Biochemist: How does a binder grip a largely helical surface where acidic and basic side chains crowd around small hydrophobic patches? That is the problem posed by this antibiotic biosynthesis monooxygenase from Alphaproteobacteria.

The target sequence is MRAIVAYLTAKTGMEDKFKEAMTAQAKRCLANEPGCLQFDVVQDPKDPTRFVMLEVYTDDAAIKAHTDSQHFKDFRAVSAELLADRKVEVFHMVSDGKTKRS

The starting binder, a nanobody, is QVQLVESGGGLVQAGGSLRLSCAASGSISKFNAMGWYRQAPGKQREVVATSSLGGMTFYADSVKGRFTISRDNDKNTVDLQMNNLKPEDTADYYCRAADLLMPDDEKKYWGQGTQVTVSS

Predicted complex (target, then binder):
Amino acid sequence: MRAIVAYLTAKTGMEDKFKEAMTAQAKRCLANEPGCLQFDVVQDPKDPTRFVMLEVYTDDAAIKAHTDSQHFKDFRAVSAELLADRKVEVFHMVSDGKTKRS
Amino acid sequence: QVQLVESGGGLVQAGGSLRLSCAASGSISKFNAMGWYRQAPGKQREVVATSSLGGMTFYADSVKGRFTISRDNDKNTVDLQMNNLKPEDTADYYCRAADLLMPDDEKKYWGQGTQVTVSS
Repeated sequence: MRAIVAYLTAKTGMEDKFKEAMTAQAKRCLANEPGCLQFDVVQDPKDPTRFVMLEVYTDDAAIKAHTDSQHFKDFRAVSAELLADRKVEVFHMVSDGKTKRS
Repeated sequence: QVQLVESGGGLVQAGGSLRLSCAASGSISKFNAMGWYRQAPGKQREVVATSSLGGMTFYADSVKGRFTISRDNDKNTVDLQMNNLKPEDTADYYCRAADLLMPDDEKKYWGQGTQVTVSS
């Protein structure tokens, strides 16, 4: 399994628009990508422009399917104007802790 | 290299309509992001509307419900239908195309602009 951590900074004044768009995109990824196992959207409580995406994929092929998908490309196209900064890091899964949330 | 040419600007009374068209010198099917931007005198360029290849759209709050972006990959055009125009819509309007590749830097192409003036 591979984990992705994406650090996304919304432009000042675009935070609510970005949150709505990113939440909708997270649902599309989970619904349409069999290899997308987790897609959580989190926001810094002290800086509303700062968002982090917590994503887990089955393998590198699942990551490629994610980035090749039309819904991802569409989201990138329209969300680009809402973001001031974007940084993506990919991690190897060392431990699968199993979440207790529903 | 792709060139973008805007047309359809002009002078219009408040409440009127204009249709802007952006014609590309080549295929736009590779550009996942296309959009219209505007710049009023003394202000920064701002997004008006964007459209993805798959038909996802975003609109600035100031134009939502009044403006409609449409993309025609067969004609290599991106149009902006502007209804119920207001004096604050007065600006130079620019077409943009972007080839969004992950993780690569975005490549952006701009037209030279078309001026829209809305008289009160």

Structural biologist: Every structure and binding outcome here is computed, and none is measured. Numbering runs sequentially along each chain, with no antibody scheme. At the start, the binder's CDR1 and CDR2 lie against a helical stretch of the target bearing Lys73, Asp74, Ala77 and Val78. Its framework meets target Glu81 and Lys17, and CDR3 reaches target Arg76.

Biochemist: The first step is Lys107Glu, at a CDR3 residue with no lasting target contact. Is predicted binding preserved, improved or reduced?

Structural biologist: Preserved. The glutamate finds no partner either, which probably explains why reversing the charge matters so little. The starting sequence remains our working design, the best so far.

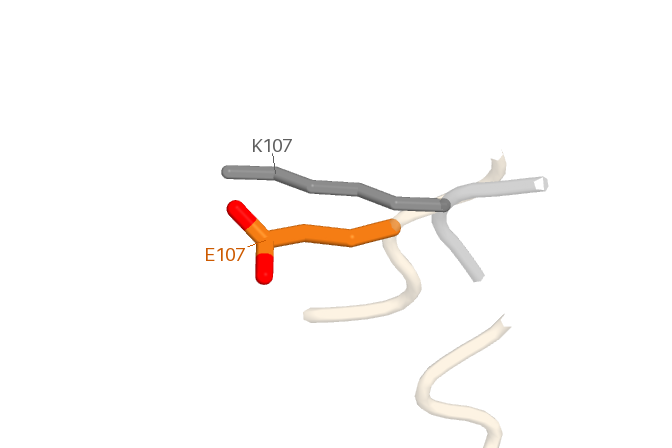
Lys107Glu, with no target residue near enough to draw; close-ups show old side chains in gray, new ones in orange and target residues in blue. Each close-up shows one of several predicted models, with close polar atoms joined by dashes; the discussion ignores those that don't recur across predictions.

Biochemist: Thr57 in CDR2 only grazes target Val78. Do you expect the target to be bound less tightly after Thr57Ser?

Structural biologist: No, about equally tightly. Serine grazes the same valine, so the missing methyl seems to contribute little. We keep threonine.

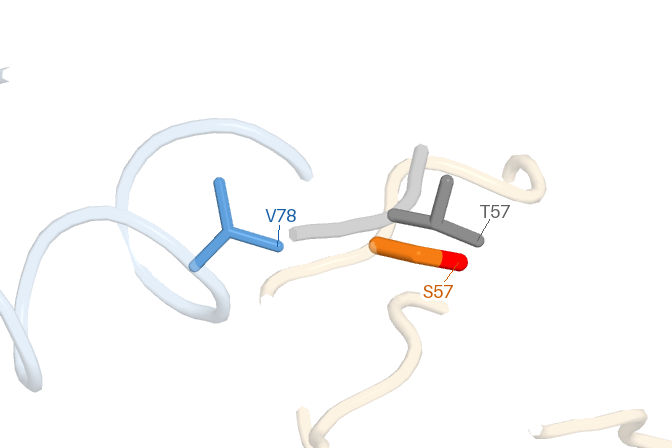
Thr57Ser beside target Val78.

Biochemist: Its neighbor Met56 rests against target Asp74 and Val78. Is Met56Glu predicted to be a tighter or a looser binder?

Structural biologist: Far looser, with no reliable placement on the target. The likely trouble is a carboxylate pushed against both an aspartate and a nonpolar valine. Methionine stays.

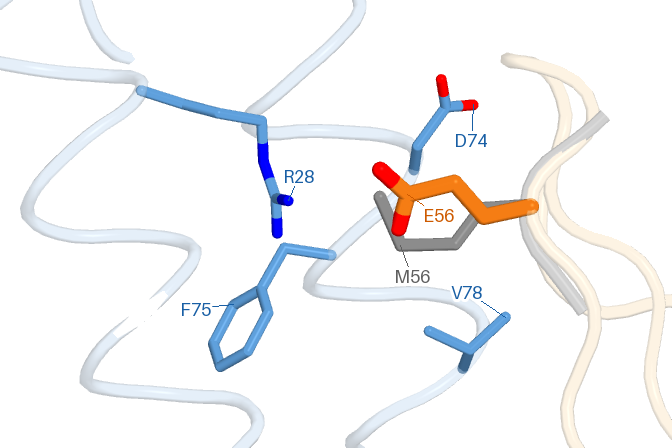
Met56Glu overlaid on the earlier pose, with target Arg28, Asp74, Phe75 and Val78.

Biochemist: Next come Ser29Phe in CDR1 and Asp104Tyr in CDR3, where neither original residue holds on to the target. Does the pair improve predicted binding, or is it a liability?

Structural biologist: A serious liability, and we drop it. No convincing complex emerges. The old contacts don't explain why, and this step cannot separate the two swaps.

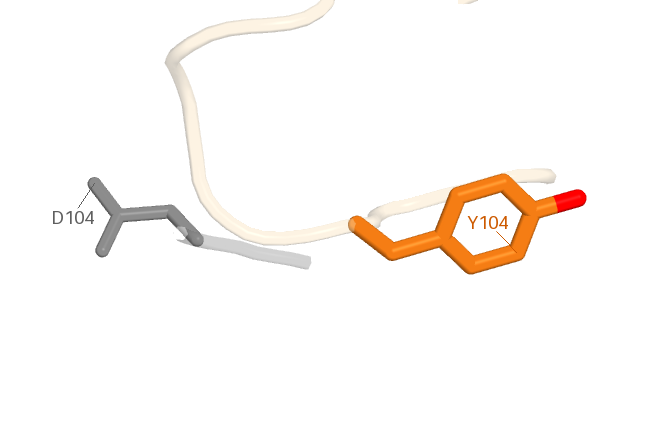
Asp104Tyr overlaid on the earlier pose, with no target residue in range.

Biochemist: Now take Asp99Arg, Leu101Thr and Asp104Tyr, all at CDR3 positions lacking steady target contact. In predicted binding, is that an improvement or a regression?

Structural biologist: An improvement, and all three enter the working design. The backbone of Thr101 now hydrogen-bonds to Arg86 on a target strand, while Arg99 and Tyr104 make no stable contact. The loop may sit better, but no single swap can take the credit. Since Tyr104 is tolerated here, Phe29 becomes the likelier culprit in the previous step.

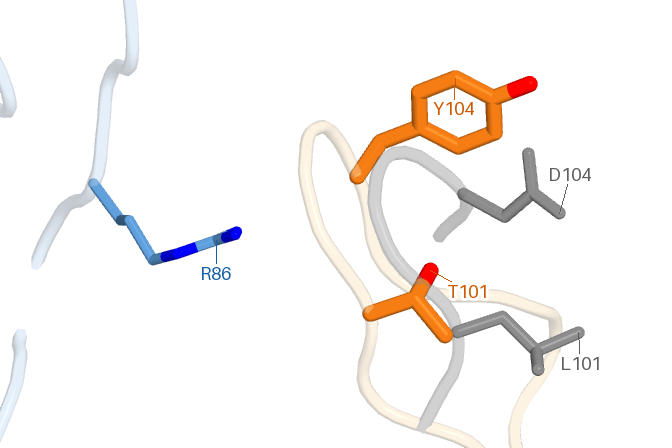
Leu101Thr and Asp104Tyr, with target Arg86.

Biochemist: What about Thr57Pro, Phe58Tyr and Leu100Phe? Thr57 brushes target Val78, Phe58 in CDR2 lies against target Val78, Glu81 and Leu82, and Leu100 in CDR3 leans on target Arg76. Is predicted binding preserved, improved or reduced?

Structural biologist: Greatly reduced, with no trustworthy pose, so none is kept. Proline could distort the CDR2 backbone, or either new side chain could crowd its site.

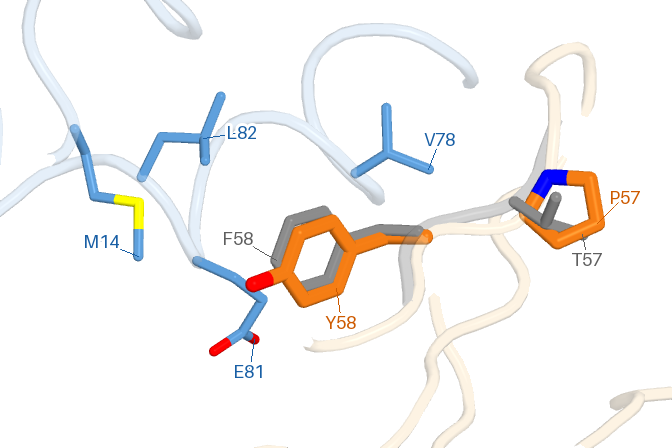
Phe58Tyr and Thr57Pro overlaid on the earlier pose, with target Met14, Val78, Glu81 and Leu82.

Biochemist: Then take Phe58Tyr alone, on that same patch. Is the target expected to be bound less tightly?

Structural biologist: No, about as tightly, and Phe58 stays. Tyrosine covers the same target residues, suggesting that the ring does the work and the hydroxyl is simply tolerated. That shifts suspicion for the previous loss toward Pro57, Phe100 or the combination.

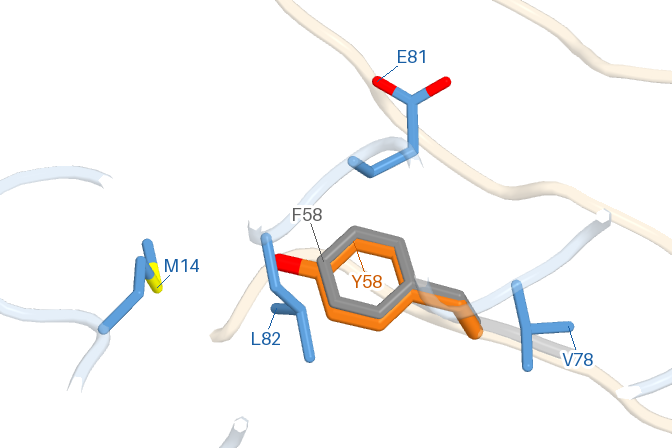
Phe58Tyr among target Met14, Val78, Glu81 and Leu82.

Biochemist: The next step combines Leu53Phe, Gly54Leu and Tyr104Trp. In CDR2, Leu53 skims target Gln70 and Asp74, and the Gly54 backbone hydrogen-bonds to that aspartate. Tyr104 has no steady partner. Tighter or looser, by prediction?

Structural biologist: Much looser, and the variant is set aside without a credible binding mode. Extra hydrophobic bulk may disturb the turn at target Asp74, though the tryptophan could also be responsible.

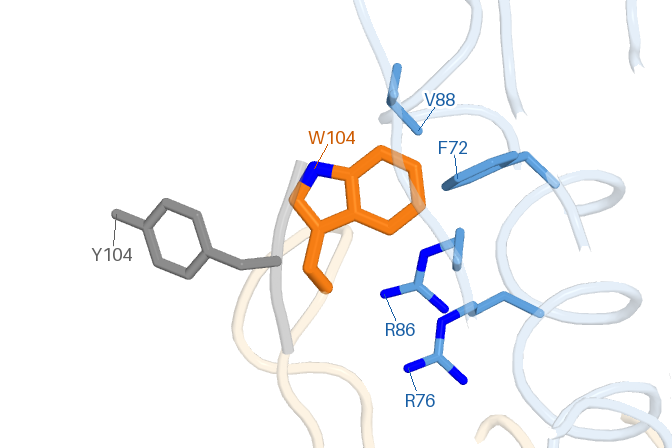
Tyr104Trp, with target Phe72, Arg76, Arg86 and Val88.

Biochemist: Gly55, in the same turn, has only glancing contact with target Asp74. Does Gly55Ile improve modelled binding, or is it a liability?

Structural biologist: A major liability, leaving the complex unresolved. So light a contact hardly explains that. Glycine can adopt backbone angles that strain a beta-branched residue, and the turn may need them. We retain it.

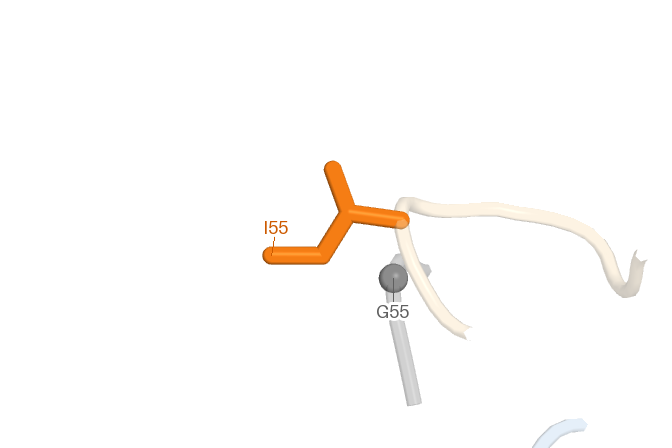
Gly55Ile, with no target residue close enough to show.

Biochemist: Consider Met56Val with Lys108Ala. The methionine sits on target Asp74 and Val78, while the CDR3 lysine has no persistent contact. Is this a predicted improvement or a regression?

Structural biologist: An improvement, and both are carried forward. Valine keeps the methionine's partners, consistent with a preference for nonpolar side chains, and Ala108 stays unengaged. Elsewhere, binder Pro103 settles on target Val88, binder Arg96 loses its salt bridge to target Glu81, and binder Lys64 approaches the like-charged target Lys17. These mixed changes don't clearly account for the gain.

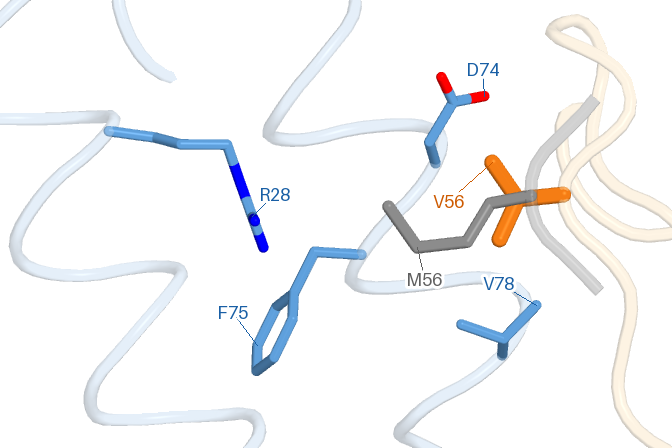
Met56Val, with target Arg28, Asp74, Phe75 and Val78.

Biochemist: Suppose Val56Met reverses that swap over target Asp74 and Val78, while Pro103Tyr replaces the CDR3 proline on target Val88. Is predicted binding preserved, improved or reduced?

Structural biologist: Preserved, so the working design stands. Met56 keeps the same partners, and Tyr103 lies on target Val90 instead. The binder's Thr101 backbone switches from target Arg86 to Arg76, its Met102 backbone picks up Arg86, and its Asp105 loses a salt bridge to Arg86. Those trades may roughly cancel.

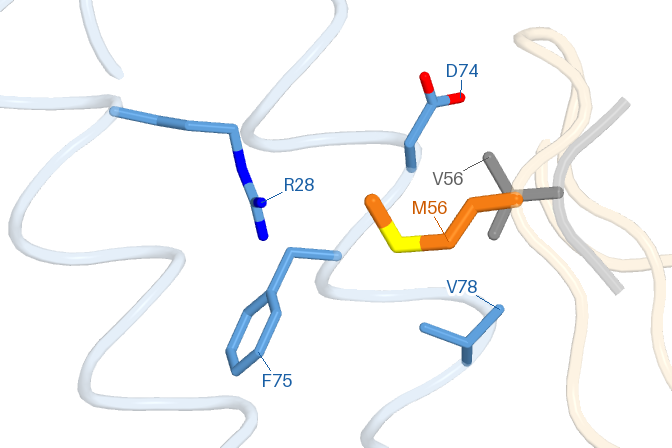
Val56Met, with target Arg28, Asp74, Phe75 and Val78.

Biochemist: Now pair Val56Met, at that same site, with Leu53Pro. The leucine lightly touches target Gln70, Lys73 and Asp74. Should we expect the target to be bound less tightly?

Structural biologist: No, more tightly, and we adopt both. Each keeps its predecessor's contacts, and binder Thr50 gains a hydrogen bond to the backbone of target Ala77. Proline may hold CDR2 in a suitable shape, although its effect isn't isolated.

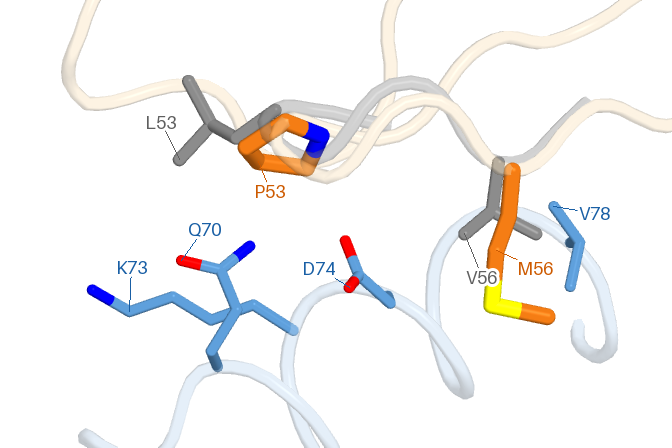
Val56Met and Leu53Pro, with target Gln70, Lys73, Asp74 and Val78.

Biochemist: Asn32 in CDR1 nestles against target Lys73 and hydrogen-bonds to its backbone. Is Asn32Lys a tighter or a looser binder in the prediction?

Structural biologist: Far looser, with no dependable pose. Lysine is probably too long to reproduce the amide's bond, and it brings positive charge toward target Lys73 and Arg76. Asparagine stays.

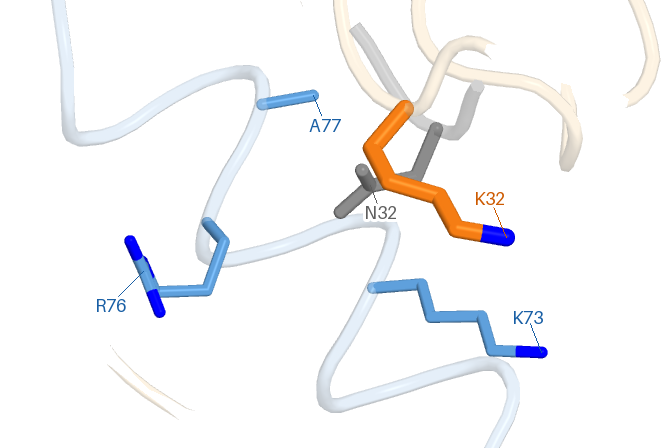
Asn32Lys near target Lys73, Arg76 and Ala77.

Biochemist: Back in CDR2, Gly54 offers target Asp74 just a backbone hydrogen bond. Does Gly54Thr improve predicted binding, or is it a liability?

Structural biologist: It improves binding and joins the working design. Threonine keeps the backbone bond, adds one from its hydroxyl to the same aspartate, and fits against both that residue and target Gln70. A small donor apparently suits this carboxylate. The leucine tried earlier, in company with other swaps, has no such group.

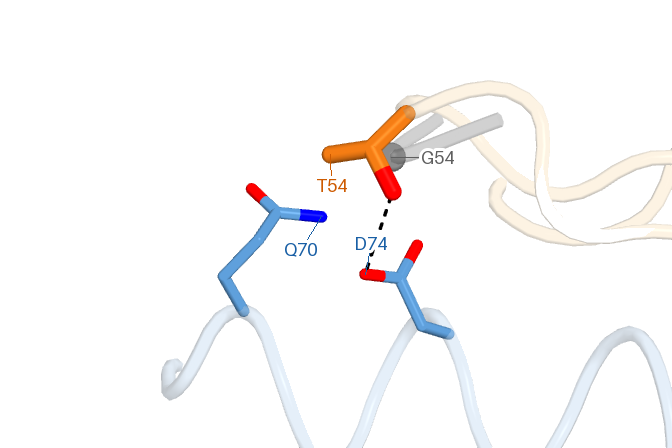
Gly54Thr beside target Gln70 and Asp74.

Biochemist: Next are Ser52Thr and Asp105Ser. Ser52 in CDR2 touches and hydrogen-bonds to target Asp74, and Asp105 in CDR3 forms salt bridges with target Arg76 and Arg86. A predicted improvement or a regression?

Structural biologist: A steep regression, and neither is kept. The binder has no well-defined position. Serine cannot replace the charge between the arginines, and an added methyl may crowd position 52, so either could be at fault.

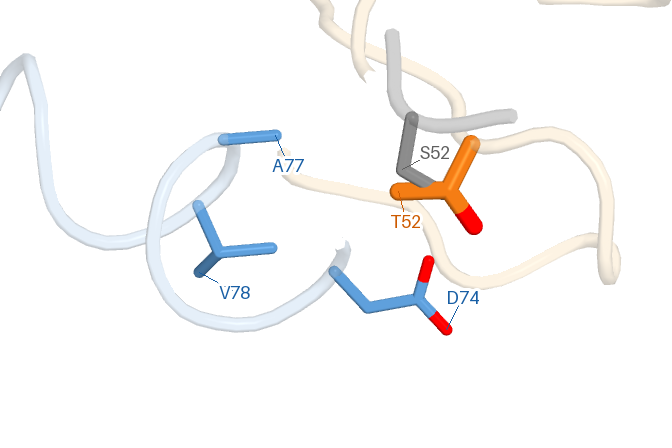
Ser52Thr, with target Asp74, Ala77 and Val78.

Biochemist: Try Asp105Thr, at that arginine pair, with Ser51Val, where the CDR2 serine just brushes target Ala77. Is modelled binding preserved, improved or reduced?

Structural biologist: Sharply reduced, so both are discarded. Val51 still brushes the alanine, but Thr105 loses steady contact and the binder shifts. Its Leu100 meets target Phe72 and Lys73, and its Tyr104 meets target Ala6, while hydrogen bonds from its Asn32, Thr54 and Thr101 disappear. Both variants lacking Asp105 fare badly, which suggests an anchoring charge, though each carries a second swap.

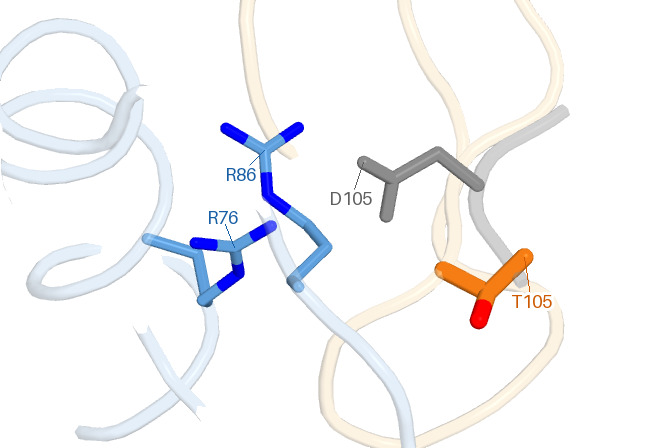
Asp105Thr, with target Arg76 and Arg86.

Biochemist: Pro103 rests on target Val88. Is the target predicted to be bound less tightly after Pro103Thr?

Structural biologist: Yes, much less tightly, and proline stays. Threonine still reaches the valine. Binder Met102 leaves target His66, gains Phe72 and bonds through its backbone to Arg86, while the binder's Thr101 backbone bonds to target Arg76. The contacts don't explain so large a loss. Tyrosine was tolerated here alongside Val56Met, so proline's rigidity is unlikely to be the whole story.

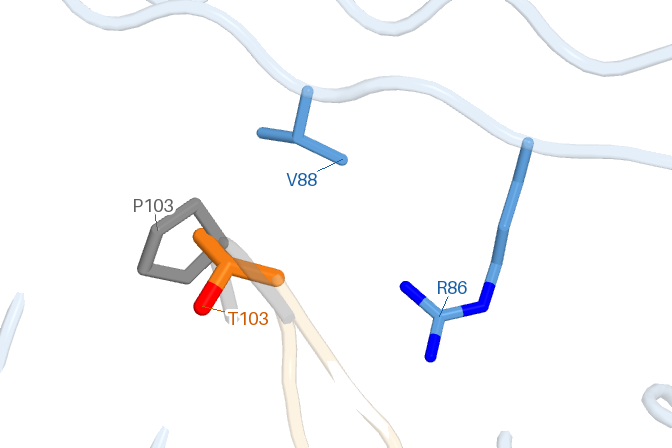
Pro103Thr beside target Arg86 and Val88.

Biochemist: What of Thr57Trp with Thr101Asp? Thr57 skims target Val78, and the Thr101 backbone bonds to target Arg86. Is the variant expected to be tighter or looser?

Structural biologist: Far looser, with no convincing pose, and we keep both threonines. Tryptophan may be too bulky, or aspartate may unsettle CDR3. The two effects can't be separated.

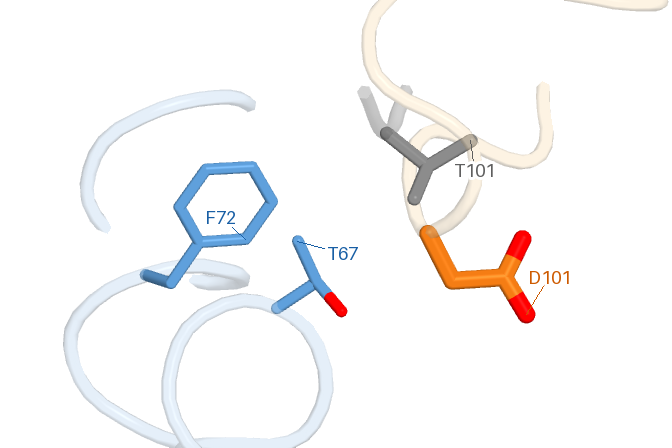
Thr101Asp overlaid on the earlier pose, with target Thr67 and Phe72.

Biochemist: Which design is best overall?

Structural biologist: The one reached with Gly54Thr, which also carries Leu53Pro, Asp99Arg, Leu101Thr, Asp104Tyr and Lys108Ala. Its interface is confidently modelled, and it is predicted to bind far better than the start.

Its sequence is QVQLVESGGGLVQAGGSLRLSCAASGSISKFNAMGWYRQAPGKQREVVATSSPTGMTFYADSVKGRFTISRDNDKNTVDLQMNNLKPEDTADYYCRAARLTMPYDEKAYWGQGTQVTVSS

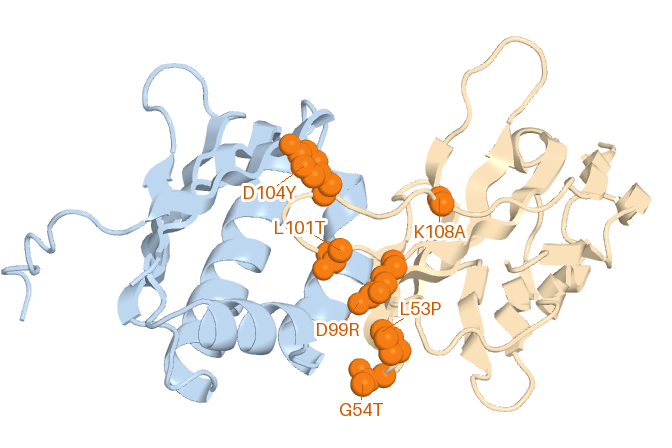
The final complex, with the target in pale blue, the binder in pale orange and side chains that differ from the start as orange spheres.

Biochemist: So what does this target want from a binder?

Structural biologist: The predictions favor small hydrogen-bonding side chains along its helix: binder Ser52 and Thr54 at target Asp74, and binder Asn32 and Thr50 at the backbone of target Lys73 and Ala77. Target Val78 suits nonpolar cover, with methionine or valine at binder position 56 and an aromatic ring at 58. In the framework, Tyr37 and Val47 meet target Glu81, and Asp61 pairs with target Lys17.

In CDR3, the predictions favor an acid at 105 between target Arg76 and Arg86, supported by Leu100 and the Thr101 backbone. Binder Met102 covers target Ile4, His66, Thr67 and Val88, and Pro103 shares that valine.

The clearest things to avoid are glutamate at binder position 56, lysine at 32, isoleucine in place of Gly55 and threonine at 103. Removing the charge at 105 or adding hydrophobic bulk at 53 and 54 also looks risky, though that evidence comes only from combined swaps.